A binder at this site has two kinds of chemistry to satisfy. Helices present aromatic and aliphatic side chains, which call for nonpolar packing, while neighbouring loops rich in glycine and serine offer backbone groups for hydrogen bonding. The target is a cytochrome b5 heme-binding domain-containing protein from Fungi incertae sedis, and the binder is a nanobody. All structures and binding effects here come from computation, not measurement.

Target sequence: MSAAATKEYTAAELSKYDGSDPSLPIYVAIKGDVFDVSTKPDSYGKGAGYNCFAGKDASRALGMSSLKLEDCVADYSTLTEKELETLDQWHAFFSKRYSIIGKVVA

Starting nanobody: AVQLQASGGGFVQPGGSLRLSCAASGFTSRILLMGWFRQAPGKEREFVSYIDSEGLMIYYEDSVKGRFTISRDNSKNTVYLQMNSLRAEDTATYYCAAILTGQKVTENWAGAYWGQGTQVTVSS

A model of the two together, with the target as the first chain:
Amino acid sequence: MSAAATKEYTAAELSKYDGSDPSLPIYVAIKGDVFDVSTKPDSYGKGAGYNCFAGKDASRALGMSSLKLEDCVADYSTLTEKELETLDQWHAFFSKRYSIIGKVVA
Amino acid sequence: AVQLQASGGGFVQPGGSLRLSCAASGFTSRILLMGWFRQAPGKEREFVSYIDSEGLMIYYEDSVKGRFTISRDNSKNTVYLQMNSLRAEDTATYYCAAILTGQKVTENWAGAYWGQGTQVTVSS
């Protein structure tokens, strides 16, 4: 059941799910889709290596293979063709492993 | 006992190629990232490249882009650095490092597991 796939998240709402509150799930947004990555706190949780993506749209960063906080933004219009391929591979990878539970909205 | 074994260094003329290997053993936790750093005499250690466990997050320092290629073989728990078009400024000791799941990634990879280095010397 994917009822959560229709839920809408603003950037402010999404930011709550960054792993800082252990009572909340951990979310990462990619190309507008919000993924629940709570099964992988060792990767995305507070203090983990990919926590920079948690509670954010990571589209530009994933396309760039960047771990810098300033690159964790939704606007991926600056990516090269090769970086867009990388971003699409990440989206496909997440789609195989995690549930999409909503969409990012403005 | 966690080990990172770096190998494949040597002497090469400018324009030549070398392939470095880093074999990981003894890890019971998942490796999130593996990467290469280098240090020339009298200089600080500098970042070269990293690759994640899925082969999707691949990053290069600007000075090596287009010349170096990082890759991995999960069946051997090994990462490689193919270094082409080598230059004198690439001369350094090359170190491999690993970040496990559950570790914070910093710019200098504080807290990483580090291997011993392998020497790369590029001279005319």

Residues are numbered sequentially along each chain, not by an antibody scheme. In the starting complex, the binder's CDR2 lies against target Y50, F53, S65, L67, Q89, W90 and F93. CDR3 pairs its backbone with that of target D42, G47 and G49, and CDR1 contributes L32. Each candidate is built on the best design so far, called the parent, and all substitutions are in the binder.

The first candidate is L33D/D52Y. In the parent, L33 of CDR1 grazes target Y50 and L67, while D52 of CDR2 hydrogen-bonds to target Y50 and rests against W90. The pair is expected to weaken binding. No reliable bound arrangement emerges, so the contacts cannot apportion the loss.

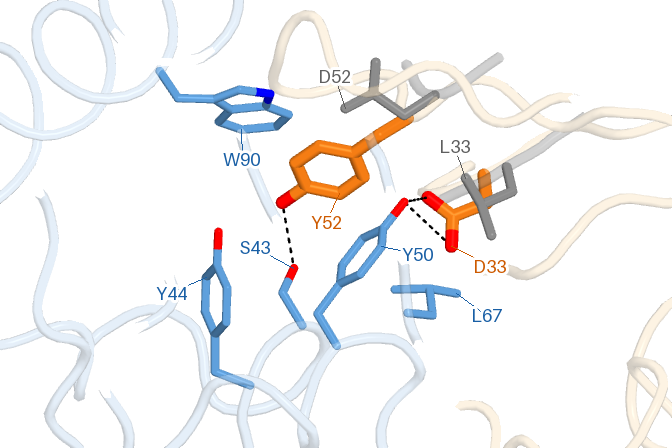
L33D/D52Y near target Y50, L67 and W90, with old side chains in gray, new ones in orange and target residues in blue. Each close-up shows one of several predicted models, with close polar atoms joined by dashes; a bond that most other predictions lack is treated as absent in the text.

D52Y alone replaces the same aspartate beside target Y50 and W90. This variant shows reduced predicted binding and likewise cannot be placed with confidence. A bulky ring probably fits poorly where a short polar side chain meets two aromatic residues.

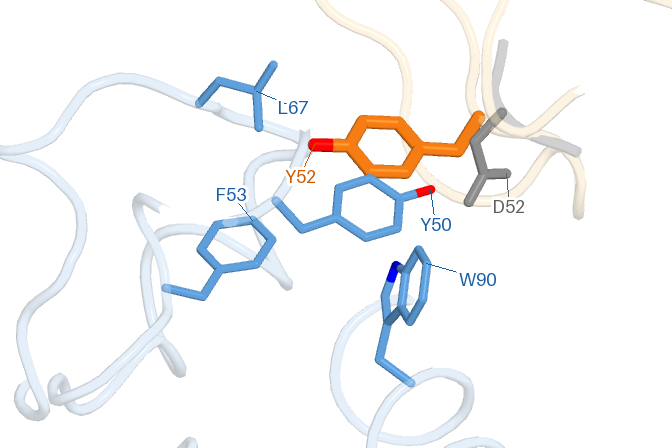
D52Y beside target Y50, F53, L67 and W90.

R30L/M57G changes a CDR1 arginine with no lasting target contact and a CDR2 methionine nestled among target Y50, F53, S65, L67 and W90. The point to note is that it weakens the modelled interaction. The binding geometry becomes uncertain. Removing the methionine side chain from this largely hydrophobic pocket is the likelier cause, although neither substitution is tested alone.

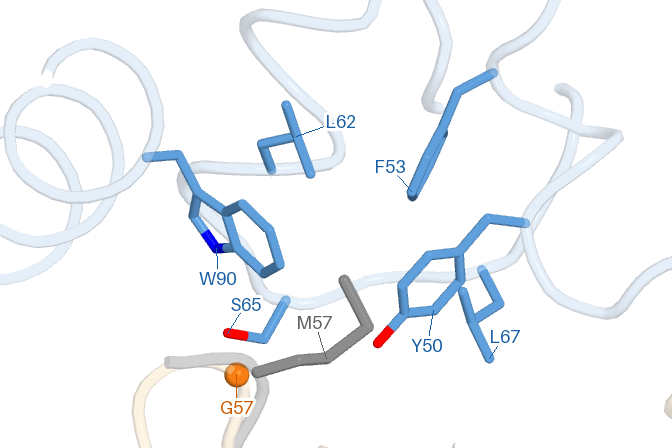
M57G, overlaid on the parent's pose, among target Y50, F53, S65, L67 and W90.

D52N/K104Q alters the aspartate that bonds to target Y50 and touches W90, along with a CDR3 lysine whose backbone pairs with that of target G47. With these substitutions, the predicted association improves greatly, and this candidate becomes the parent. N52 and Q104 keep both hydrogen bonds. Binder Y59 now meets target S65, while N52 no longer rests on target W90 and binder L56 leaves target Q89. A neutral amide may be cheaper to bury beside aromatic rings than a carboxylate, but the loss of the lysine's charge could also contribute.

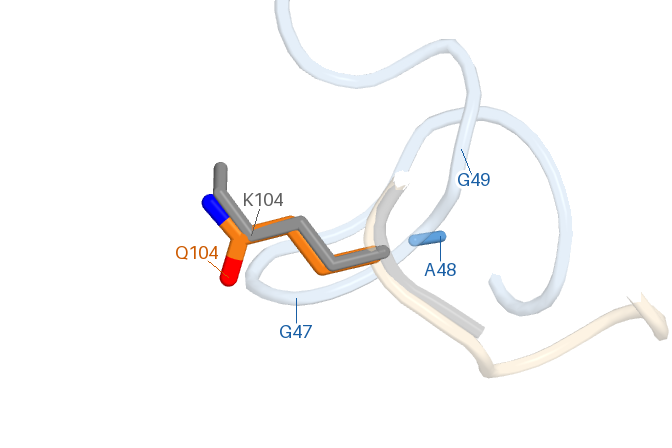
K104Q beside target G47, A48 and G49.

L32Y enlarges the CDR1 leucine that lies against target G49 and Y50. Carrying it, the binder forms a computed interaction far weaker than the parent's. No dependable complex is obtained. The space against the target loop may suit a leucine but be too tight for a longer, rigid ring.

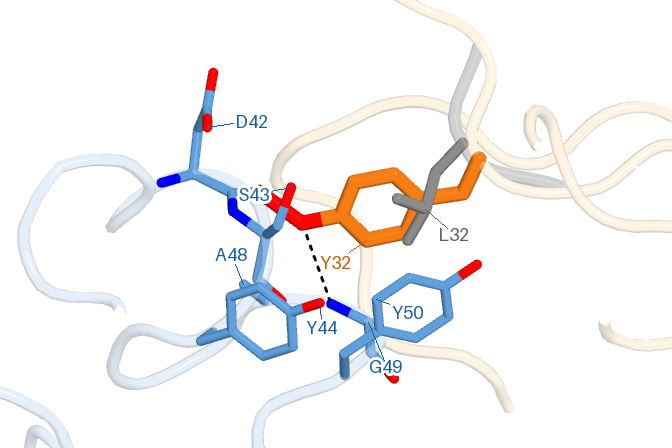
L32Y near target D42, S43, G49 and Y50.

I58F changes a CDR2 residue that hydrogen-bonds to target S65 through its backbone. According to the structural model, it decreases binding sharply. Yet F58 keeps that bond, and binder Q104 gains packing against target G47, so the contacts do not explain the loss.

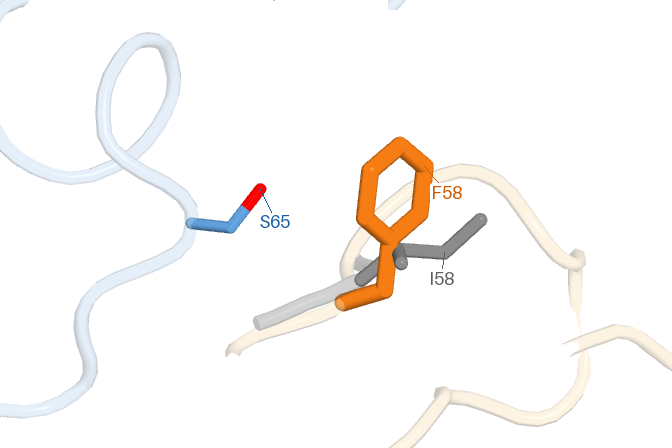
I58F beside target S65.

Y59D replaces the CDR2 tyrosine that leans on target S65. It is expected to weaken binding. D59 scarcely reaches the serine, which suggests that a short carboxylate cannot cover the surface that the ring does.

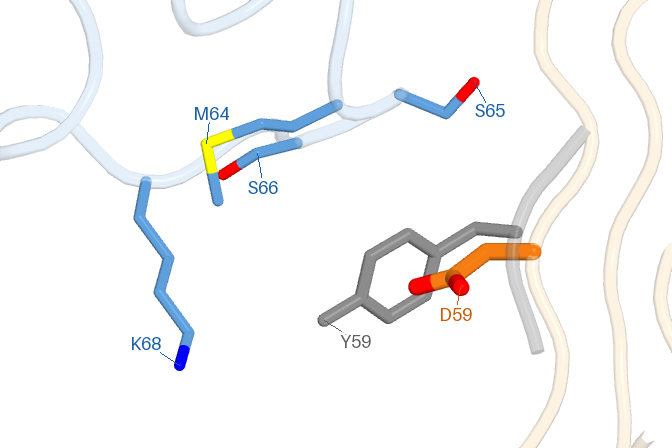
Y59D near target M64, S65, S66 and K68.

L32D/Y59R puts charges in place of the leucine on target G49 and Y50 and the tyrosine on target S65. The variant shows greatly reduced binding in the prediction. D32 hydrogen-bonds to target Y50, but binder M57 loses its contact with that ring. R59 bonds to the backbone of target M64 and lies along S65 and S66, close to the positive charge of target K68. Charge repulsion, lost packing and the cost of stripping water from the aspartate may together outweigh the new bonds.

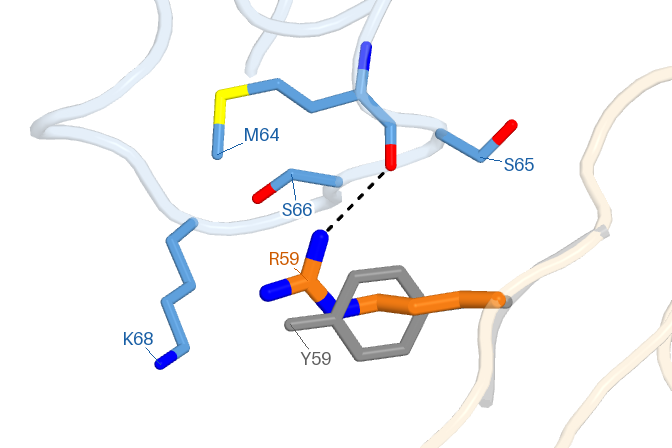
Y59R near target M64, S65, S66 and K68.

I58H/Y59T alters two neighbours that meet target S65, the first by a backbone hydrogen bond and the second by packing. The main finding is that it weakens the predicted interaction. H58 preserves the bond, whereas T59 only brushes target M64 and S65. Lost ring packing would agree with Y59D, though the histidine may share the responsibility.

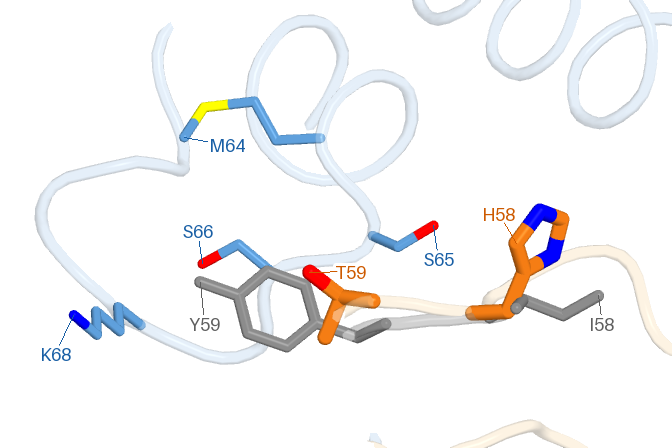
I58H/Y59T alongside target M64, S65, S66 and K68.

L32V/Y50F shortens the leucine against target G49 and Y50. It also removes the hydroxyl from the binder's own Y50, a CDR2 residue that bonds to the backbone of target S65 and touches L67. With this pair, the modelled association seems to deteriorate severely. The binder has no well-defined placement. Phenylalanine cannot make the side-chain hydrogen bond and valine has less reach than leucine, so either could be at fault.

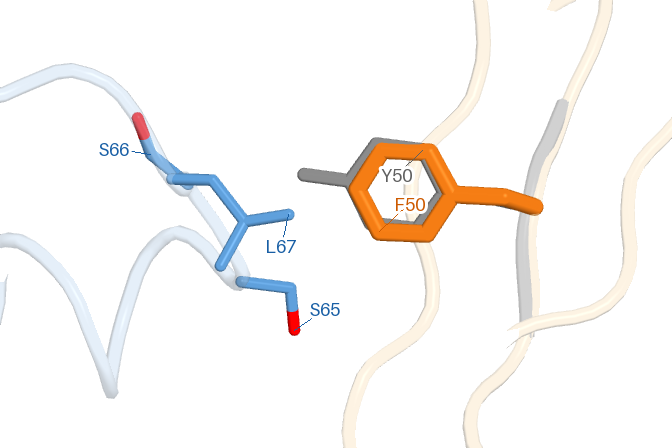
Binder Y50F, overlaid on the parent's pose, beside target S65, S66 and L67.

M57Y replaces the methionine surrounded by target Y50, F53, S65, L67 and W90. Carrying it, the binder is predicted to interact far more weakly than the parent. Its position on the target is unresolved. The pocket plausibly needs a flexible nonpolar chain, which glycine lacks and a rigid phenol cannot imitate.

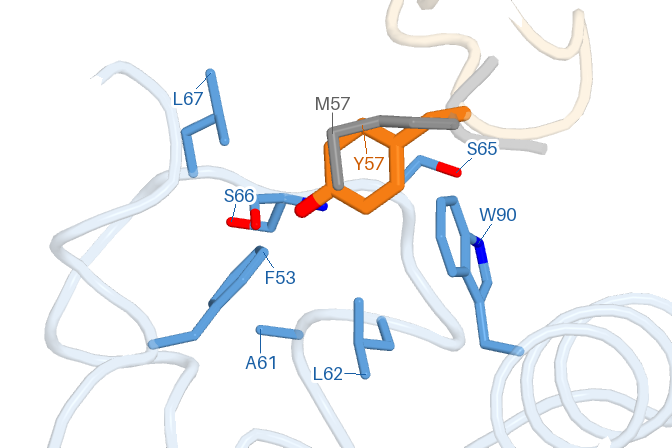
M57Y among target F53, L62, S65, L67 and W90.

E54Q/L56I changes two CDR2 residues on an aromatic helical face, where E54 touches target F93 and L56 touches target W90 and F93. According to the structural model, the pair increases binding, and it is carried forward in the new parent. Q54 and I56 keep the same partners. Removing a charge beside the phenylalanine may help, as may a better fit of the β-branched isoleucine, but the two effects are not separated.

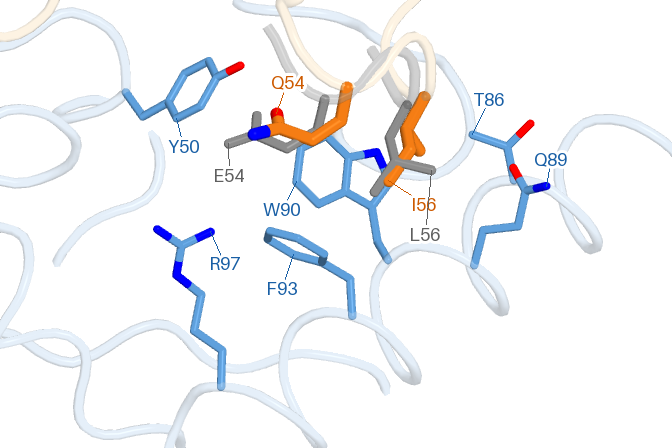
E54Q/L56I near target Q89, W90, F93 and R97.

Q54S/I99L shortens the glutamine on target F93 and alters a CDR3 isoleucine that makes no persistent target contact. It is expected to weaken binding. S54 still touches target F93, and L99 remains without a steady partner, so the contacts give no clear cause. Serine may cover less of the ring, or leucine may shift CDR3.

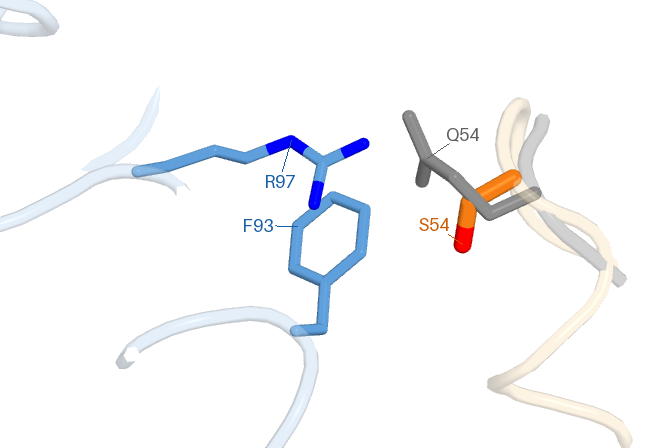
Q54S beside target F93 and R97.

Q54D/Q103R replaces the same glutamine on target F93 and a CDR3 glutamine whose backbone pairs with that of target G49. This variant shows much reduced computed binding. D54 stays against target F93, but R103 loses the backbone bond and only skims target G47 and A48. Binder V105 also comes away from target G49. A disturbed loop pairing and a charge beside an aromatic ring are both plausible costs.

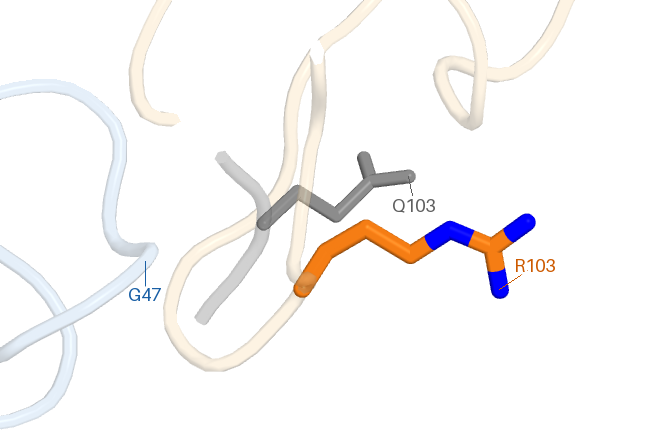
Q103R, in the Q54D/Q103R candidate, beside target G47.

Q103R alone changes the residue paired with target G49 and leaves binder Q54 in place. What matters is that it weakens the predicted interaction, though less than the double substitution does. R103 again loses its bond, and V105 its packing on target G49. The backbone bond to target G47 passes from binder Q104 to V105, while binder L33 and N52 gain contacts with target Y50 and W90, respectively. Arginine appears to shift CDR3 along the target loop, and the milder loss suggests that Q54D adds a penalty of its own.

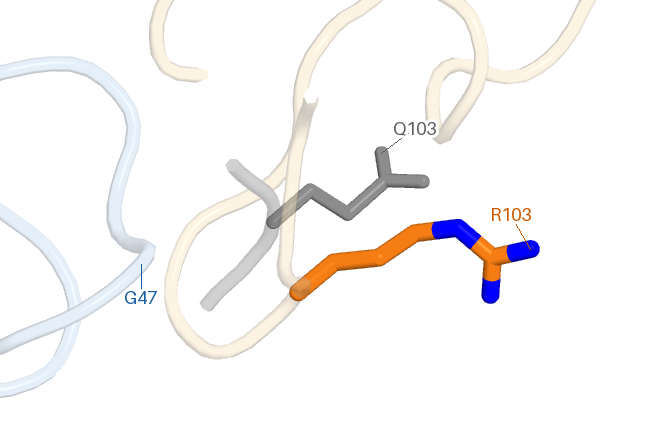
Q103R as a single substitution beside target G47.

I58R replaces the isoleucine whose backbone bonds to target S65. With it, the modelled association seems to improve, and the substitution is kept. R58 makes the same bond and no new contact, which leaves the gain unexplained. If this side chain faces solvent, a flexible, well-hydrated arginine may suit it better than isoleucine or the rings of phenylalanine and histidine.

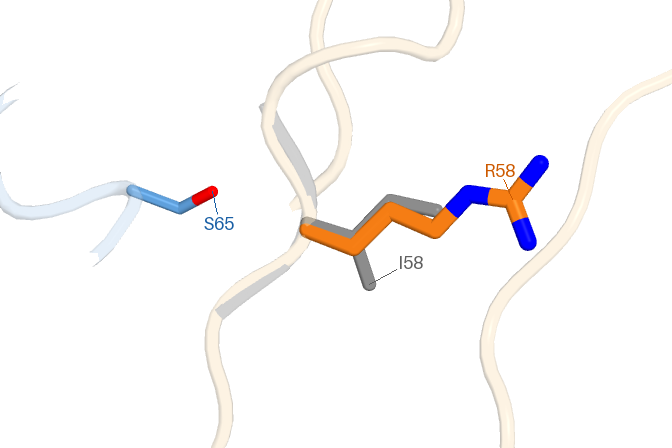
I58R beside target S65.

The best design of the series is D52N/E54Q/L56I/I58R/K104Q. It is predicted to bind far better than the starting nanobody, and its interface is modelled with confidence.

Final nanobody: AVQLQASGGGFVQPGGSLRLSCAASGFTSRILLMGWFRQAPGKEREFVSYINSQGIMRYYEDSVKGRFTISRDNSKNTVYLQMNSLRAEDTATYYCAAILTGQQVTENWAGAYWGQGTQVTVSS

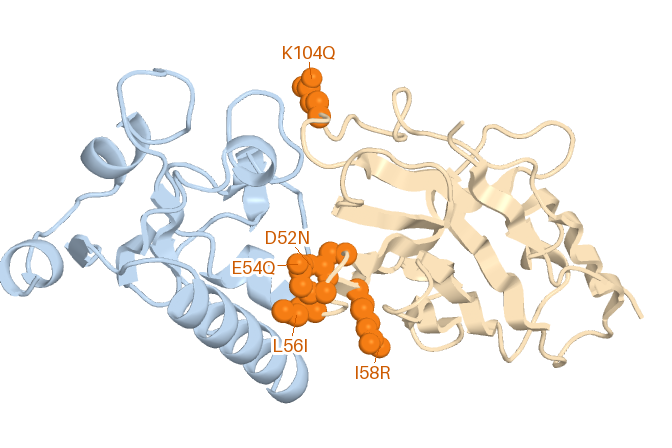
The whole final complex, with the target in pale blue, the binder in pale orange and the side chains that differ from the start as orange spheres.

The predictions favor a binder that meets this target's aromatic surface with uncharged side chains of closely matched size. CDR2 carries much of the interface. It is best served by a flexible methionine at 57, a small amide at 52 to bond with target Y50, and glutamine at 54 with isoleucine at 56 against the face formed by target W90 and F93. The evidence for N52, Q54 and I56, as for Q104, comes from paired substitutions. Along the target loop around S65, the preferred residues are tyrosines at binder positions 50 and 59, one for hydrogen bonding and one for packing, with arginine at 58.

On the other side of the site, the predictions favor leucine at binder position 32 and a CDR3 whose G102, Q103 and Q104 stay paired with the backbone of target D42, G49 and G47, respectively, supported by packing from binder T101 and V105. They argue against aromatic rings at binder positions 32, 52, 57 and 58, short side chains at 59 and arginine at 103. Less certainly, they also disfavor acidic residues at 32, 52 and 54, and a positive charge at 59, close to target K68.